A binder for this site on a GNAT family acetyltransferase from Imperialibacter faces a mixed chemical problem: acidic and basic side chains lie among prolines and aromatic rings, so it must cover nonpolar surface without stranding charges.

Target: MIRNYLPDDYAKVMEVFRLNVPQFFASKEEADLTDYLKEHGESYYVIEVKGEIIGAGGHHYPLPGVGRLSWDFFRPEVQGKGWGRKLINHSLDEIRSKKHVKRLEVWTSQQSYQFYAKFGFNVHRVEKDFWAKGFDLYHMEMIADKIQRPAFF

Starting minibinder, 90 residues: MTVPEYFAELRDLIAQLEAKKTLLGRLGVLNAKEVAELQRLIDEFADAVEEVAKSDMPDKVKGSILREAIKDAKKILANLEQKLEAYRRQ

Every structure and outcome here comes from computation, not measurement. Each step mutates the parent, the best design so far. Residues belong to the binder unless marked as the target's.

## Step 1

Glu68, on helix 3, hydrogen-bonds to target His40 and lies against target Pro62, near the like charge of target Glu39. How is Glu68→Leu expected to bind relative to the parent?

Result: Likely much impaired. No reliable bound arrangement emerges. Leucine removes the repulsion but also the hydrogen bond, which may matter more.

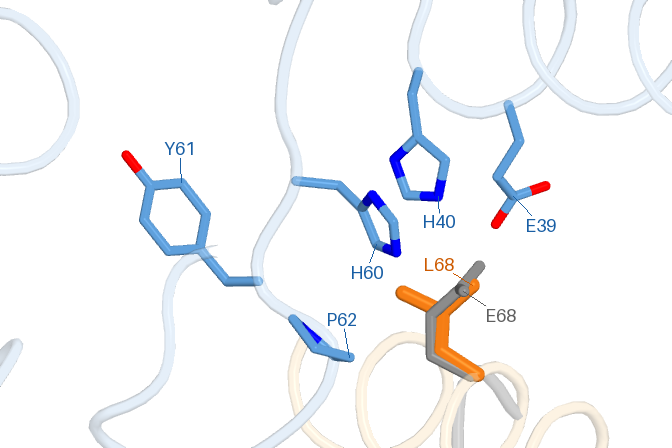
Glu68→Leu overlaid on the parent's pose near target Glu39, His40 and Pro62, with the old side chain gray, the new orange and target residues blue. Dashes in these pictures mark polar contacts in a single prediction; some don't hold up in repeat predictions, and the text doesn't count them.

## Step 2

Glu51, on helix 2, rests against target Pro64. Is Glu51→Leu affinity-enhancing, affinity-reducing or neutral?

Result: Neutral, as predicted here, so the parent stays. Leucine keeps the proline contact, while Phe45 and Ala48 lose theirs with that loop at little apparent cost.

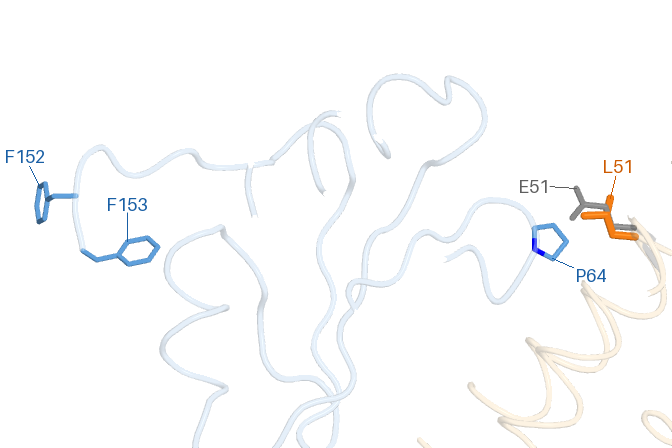
Glu51→Leu with target Pro64, Phe152 and Phe153.

## Step 3

Glu44, on helix 2, forms a salt bridge with target Arg103 but sits near target Glu141. Is binding up, down or flat after Glu44→Asp?

Result: Up in the model, and this variant becomes the parent. The shorter acid keeps the bridge without approaching target Glu141, probably easing repulsion.

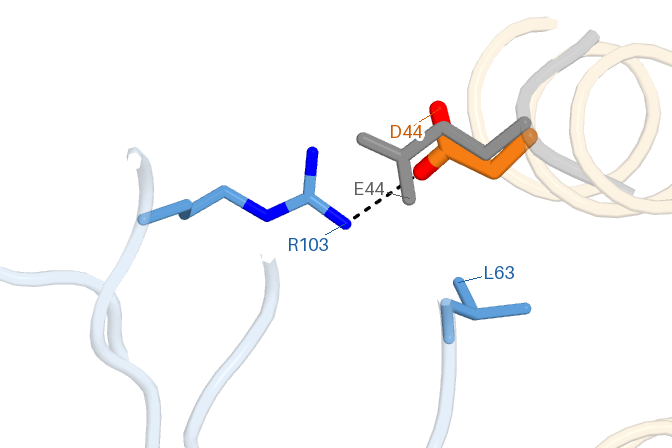
Glu44→Asp with target Leu63 and Arg103.

## Step 4

Glu37 on helix 2 grazes target His124 and Arg125, Ile65 on helix 3 meets target Pro64, and Glu68 bonds to target His40. True or false: Glu37→Met/Ile65→Val/Glu68→Arg would outperform the parent?

Result: False, it is predicted to underperform badly. The complex cannot be modelled confidently. Losing the acid at 68 is a suspect, as in step 1, but is not isolated.

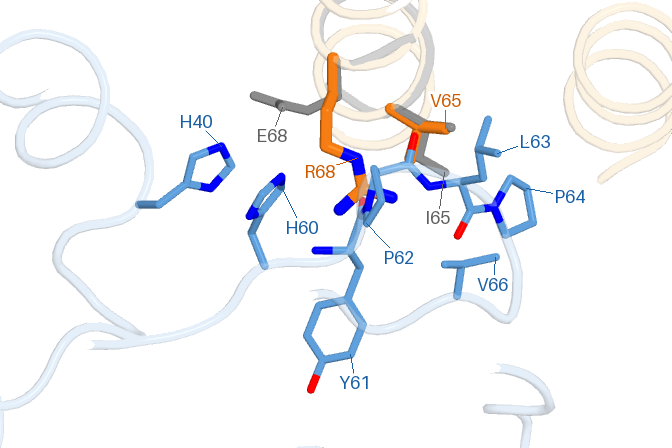
Ile65→Val/Glu68→Arg overlaid on the parent's pose near target His40, Pro62 and Pro64.

## Step 5

Glu51 still contacts target Pro64. If the binder carried Glu51→Val, would binding strengthen?

Result: No, predicted binding stays about the same, and Glu51 remains. Valine also reaches the proline, suggesting that this contact needs no charge.

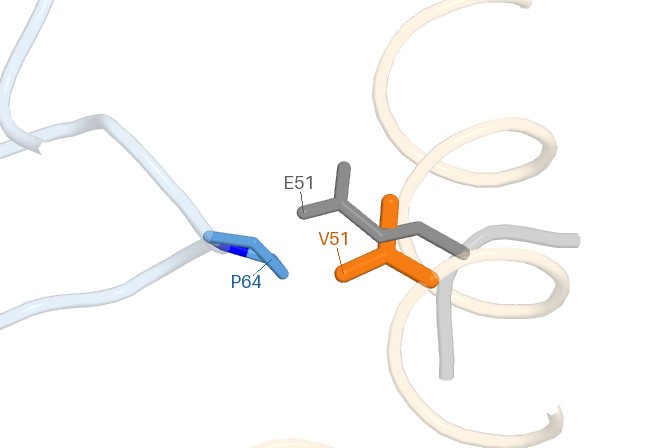
Glu51→Val with target Pro64.

## Step 6

Lys75, on helix 3, lies against target Phe130. What is the verdict on Lys75→Gly: tighter, looser or the same?

Result: Much looser by prediction, with no dependable placement. Glycine removes the carbon chain that covers the ring and may also destabilize the helix.

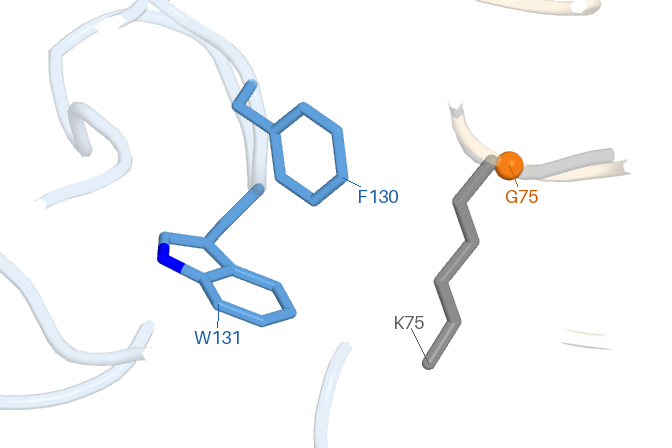
Lys75→Gly with target Phe130 and Trp131.

## Step 7

Arg40, on helix 2, pairs with target Glu141 near target Arg103, while Glu68 bonds to target His40. How should Arg40→Glu/Glu68→Arg compare with the parent?

Result: Binding is expected to be greatly impaired. The bound geometry is uncertain, and either charge reversal could disrupt a polar partnership.

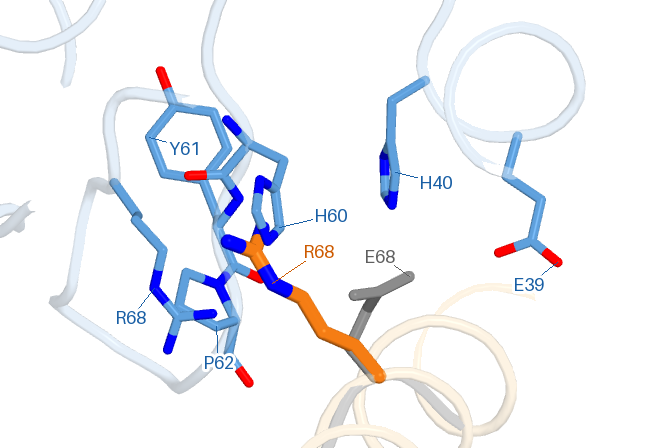
Glu68→Arg overlaid on the parent's pose near target Glu39, His40 and Arg68.

## Step 8

Glu37 skims target His124 and Arg125, Ile65 touches target Pro64, and Glu68 bonds to target His40 near target Glu39. Does Glu37→Ile/Ile65→Tyr/Glu68→Asp enhance affinity, reduce it or leave it unchanged?

Result: It greatly enhances predicted affinity, and all three mutations carry forward. Ile37 leans on target Arg125, Tyr65 spans the target loop from Tyr61 to Pro64, and Asp68 keeps the histidine bond without the nearby like charge. Ser64 gains a hydrogen bond to target Glu39 and Lys75 reaches target Asp32 and Trp131, although Phe45 and Ala48 lose their loop packing. Broader coverage and less repulsion plausibly help, but no single mutation can be credited.

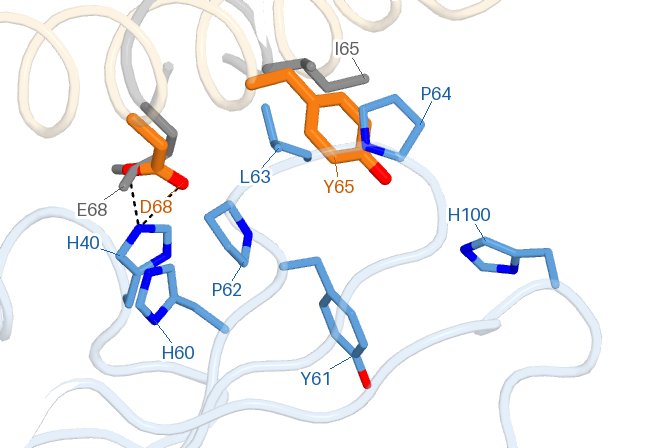
Ile65→Tyr/Glu68→Asp with target His40 and Tyr61 through Pro64.

## Step 9

On helix 2, Ile37 and Leu41 press against target Arg125, and Phe45 brushes target Leu63. Up, down or flat after Ile37→Val/Leu41→Lys/Phe45→Ile?

Result: Computed binding is sharply down, and no convincing complex forms. Lysine beside the target arginine may be repelled, though the two smaller side chains could contribute.

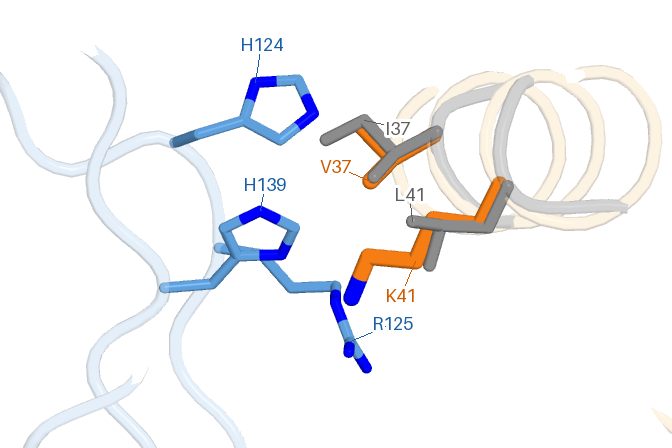
Ile37→Val/Leu41→Lys overlaid on the parent's pose near target His124 and Arg125.

## Step 10

Arg40 pairs with target Glu141, Tyr65 covers the target's proline loop, and Ile76 on helix 3 contacts target Trp107. True or false: Arg40→Gln/Tyr65→Asp/Ile76→Gln would beat the parent?

Result: False, it is expected to bind far less well. Its placement is unresolved. Removing a charge partner and two packing groups probably weakens several patches together.

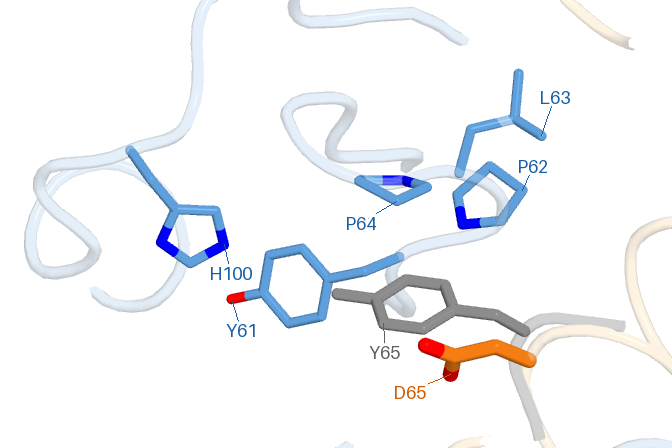
Tyr65→Asp overlaid on the parent's pose near target Tyr61 through Pro64.

## Step 11

Ile76 sits against target Trp107. Would Ile76→Trp make binding stronger?

Result: No, modelled binding weakens greatly. The new ring leaves target Trp107 and only grazes target Arg125 and Phe130. Ile37 loses its packing, and Arg40 and Asp44 their salt bridges, suggesting that the extra bulk displaces helix 2 from the target.

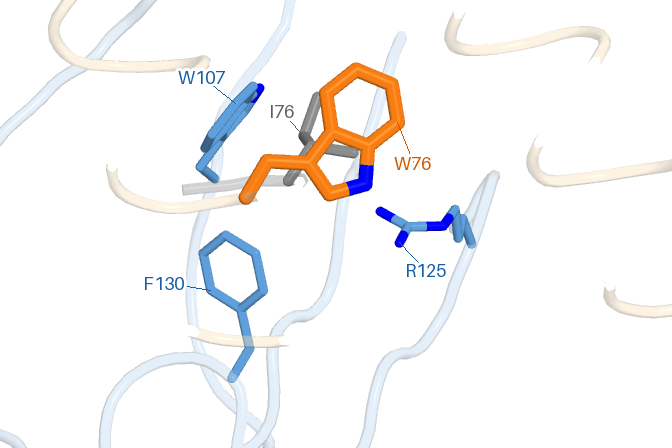
Ile76→Trp with target Trp107, Arg125 and Phe130.

## Step 12

Tyr65 covers target Tyr61 through Pro64, while Gln82, further along helix 3, scarcely reaches target Asp129. Is Tyr65→Trp/Gln82→Arg tighter, looser or the same?

Result: Far looser in the prediction. Trp65 hydrogen-bonds to the backbone of target Pro62 but misses target Tyr61, and Asp68 loses its packing on that proline. Arg82 merely brushes target Asp129 and Phe130. A poorer loop fit is possible, but the contacts hardly explain so large a drop.

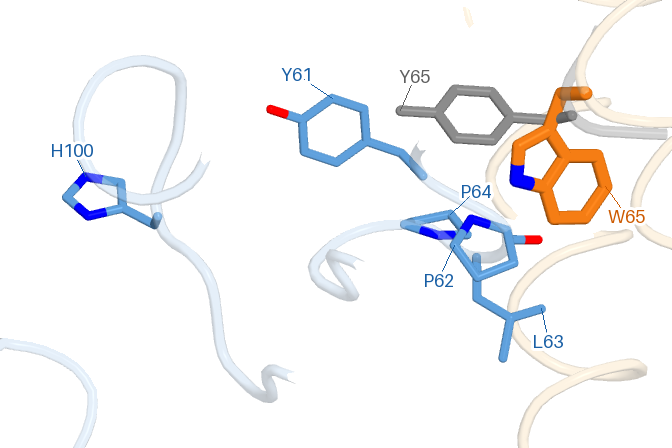
Tyr65→Trp with target Tyr61 through Pro64.

## Step 13

Arg40 bridges to target Glu141 despite the nearby positive charge of target Arg103. What binding outcome is expected for Arg40→Met?

Result: Likely severely impaired, with no trustworthy bound model. The salt bridge appears to outweigh any repulsion that methionine relieves.

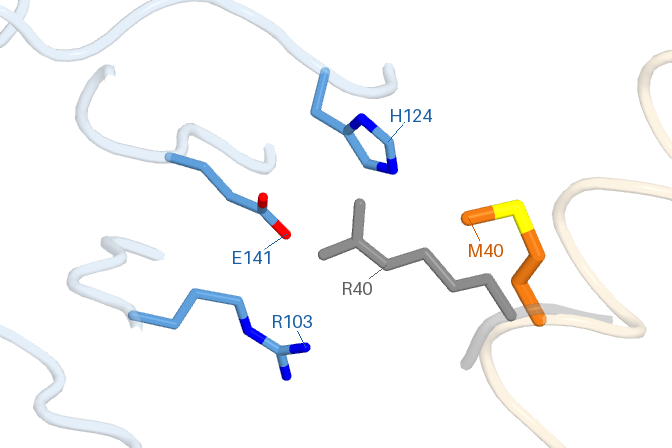
Arg40→Met with target Arg103, His124 and Glu141.

## Step 14

On helix 3, Tyr65 covers the target's proline loop, Arg67 pairs with target Glu39, and Lys75 engages target Asp32, Phe130 and Trp131. Is Tyr65→His/Arg67→Leu/Lys75→Gly affinity-enhancing, affinity-reducing or neutral?

Result: Strongly affinity-reducing by computation. The binder finds no clear position. Lys75→Gly alone is damaging in step 6 and might suffice here, leaving the other effects unknown.

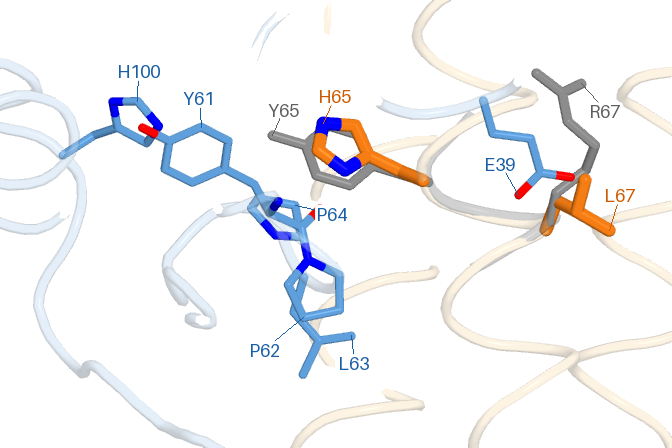
Tyr65→His/Arg67→Leu with target Glu39 and Tyr61 through Pro64.

## Step 15

Arg40 and Asp44 pair with target Glu141 and Arg103, while Lys71 on helix 3 has no lasting partner. Does Arg40→Lys/Asp44→Asn/Lys71→Tyr leave binding up, down or flat?

Result: Predicted binding is down. Tyr71 hydrogen-bonds to target Asp32, but both salt bridges disappear, as do the contacts of Leu41 with target Arg125 and Lys75 with target Trp131. The losses seem to exceed the gain.

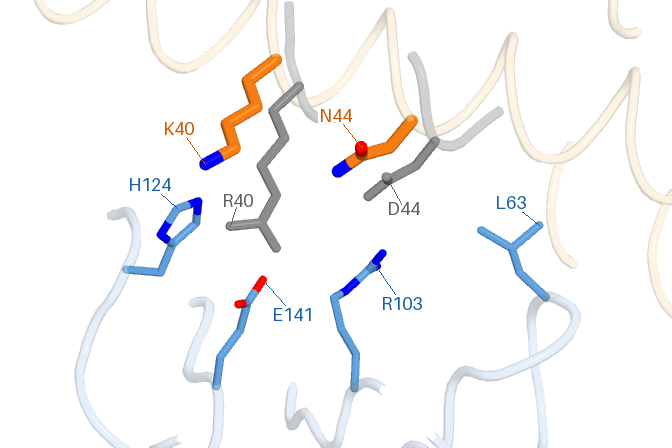
Arg40→Lys/Asp44→Asn with target Arg103 and Glu141.

## Step 16

Ile37 rests on target Arg125. True or false: Ile37→Asp would outperform the parent?

Result: False, it underperforms in the model. Aspartate only skims target His124 and Arg125, Leu41 loses its packing, and Ser64 its hydrogen bond. This spot apparently favors nonpolar contact with the arginine over a short acid.

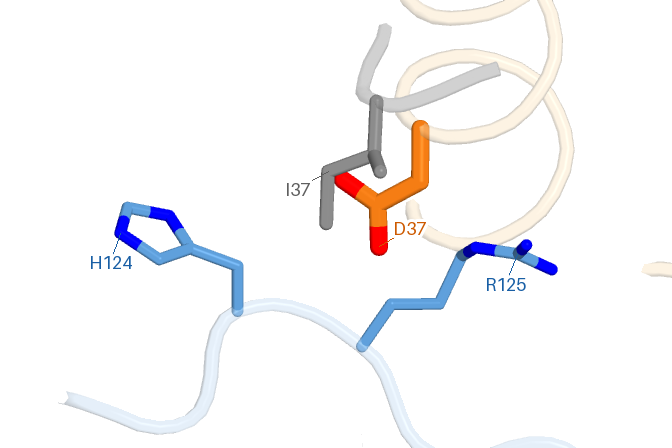
Ile37→Asp with target His124 and Arg125.

## Step 17

On helix 2, Leu38 makes no consistent target contact and Glu51 touches target Pro64. With Leu38→His/Glu51→Ile, would binding get stronger?

Result: Yes, it is predicted to strengthen, and both mutations are kept. His38 lightly touches target Arg125 and Glu127, while Ile51 retains the proline contact. These small differences do not clearly explain the gain, and neither mutation is tested alone.

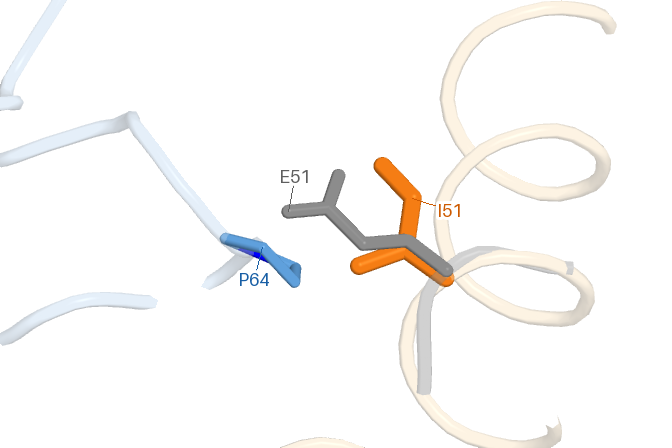
Glu51→Ile with target Pro64.

## Step 18

Asp72, on helix 3, pairs with target Arg68 and lies against target Trp107. What is the verdict on Asp72→Ser: tighter, looser or the same?

Result: Much looser, as computed. Serine keeps the tryptophan contact but loses the salt bridge. Asp68 switches from target His40 to target His60 and Arg68, and Ala48 meets target Leu63, a rearrangement that seemingly fails to compensate.

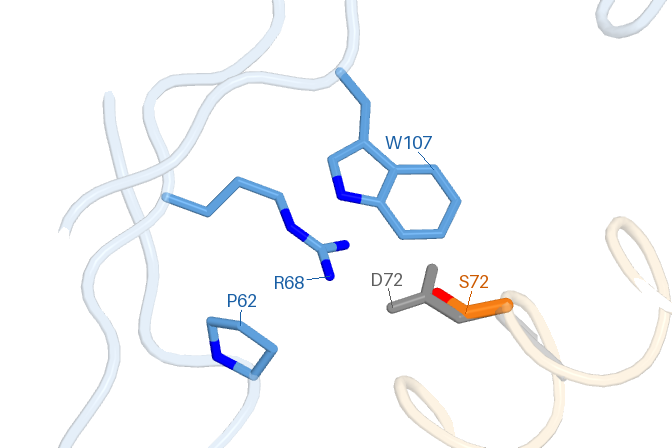
Asp72→Ser with target Pro62, Arg68 and Trp107.

## What the predictions favor

The best design comes from step 17 and is predicted to bind far better than the start, with a confidently modelled interface. It carries Glu37→Ile/Leu38→His/Glu44→Asp/Glu51→Ile/Ile65→Tyr/Glu68→Asp.

Final sequence: MTVPEYFAELRDLIAQLEAKKTLLGRLGVLNAKEVAIHQRLIDDFADAVEIVAKSDMPDKVKGSYLRDAIKDAKKILANLEQKLEAYRRQ

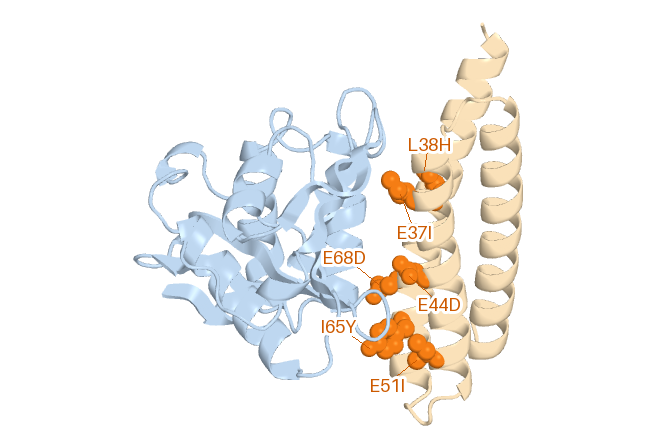
The final complex, with the target pale blue, the binder pale orange and side chains that differ from the start as orange spheres.

On helix 2, the predictions favor nonpolar residues at 37 and 41 against target Arg125, arginine at 40 for target Glu141, and a short acid at 44 for target Arg103. Position 51 tolerates several side chains.

On helix 3, they favor tyrosine at 65 across the target's proline loop together with aspartate at 68 for target His40, an acid at 72 for target Arg68, lysine at 75 reaching target Asp32, Phe130 and Trp131, and a medium-sized nonpolar residue at 76 on target Trp107. Ser64, Arg67, Asn79 and Lys83 add polar contacts that are not tested individually.

They disfavor breaking the salt bridges at 40 and 72, removing the acid at 68, and placing aspartate at 37, glycine at 75 or tryptophan at 76.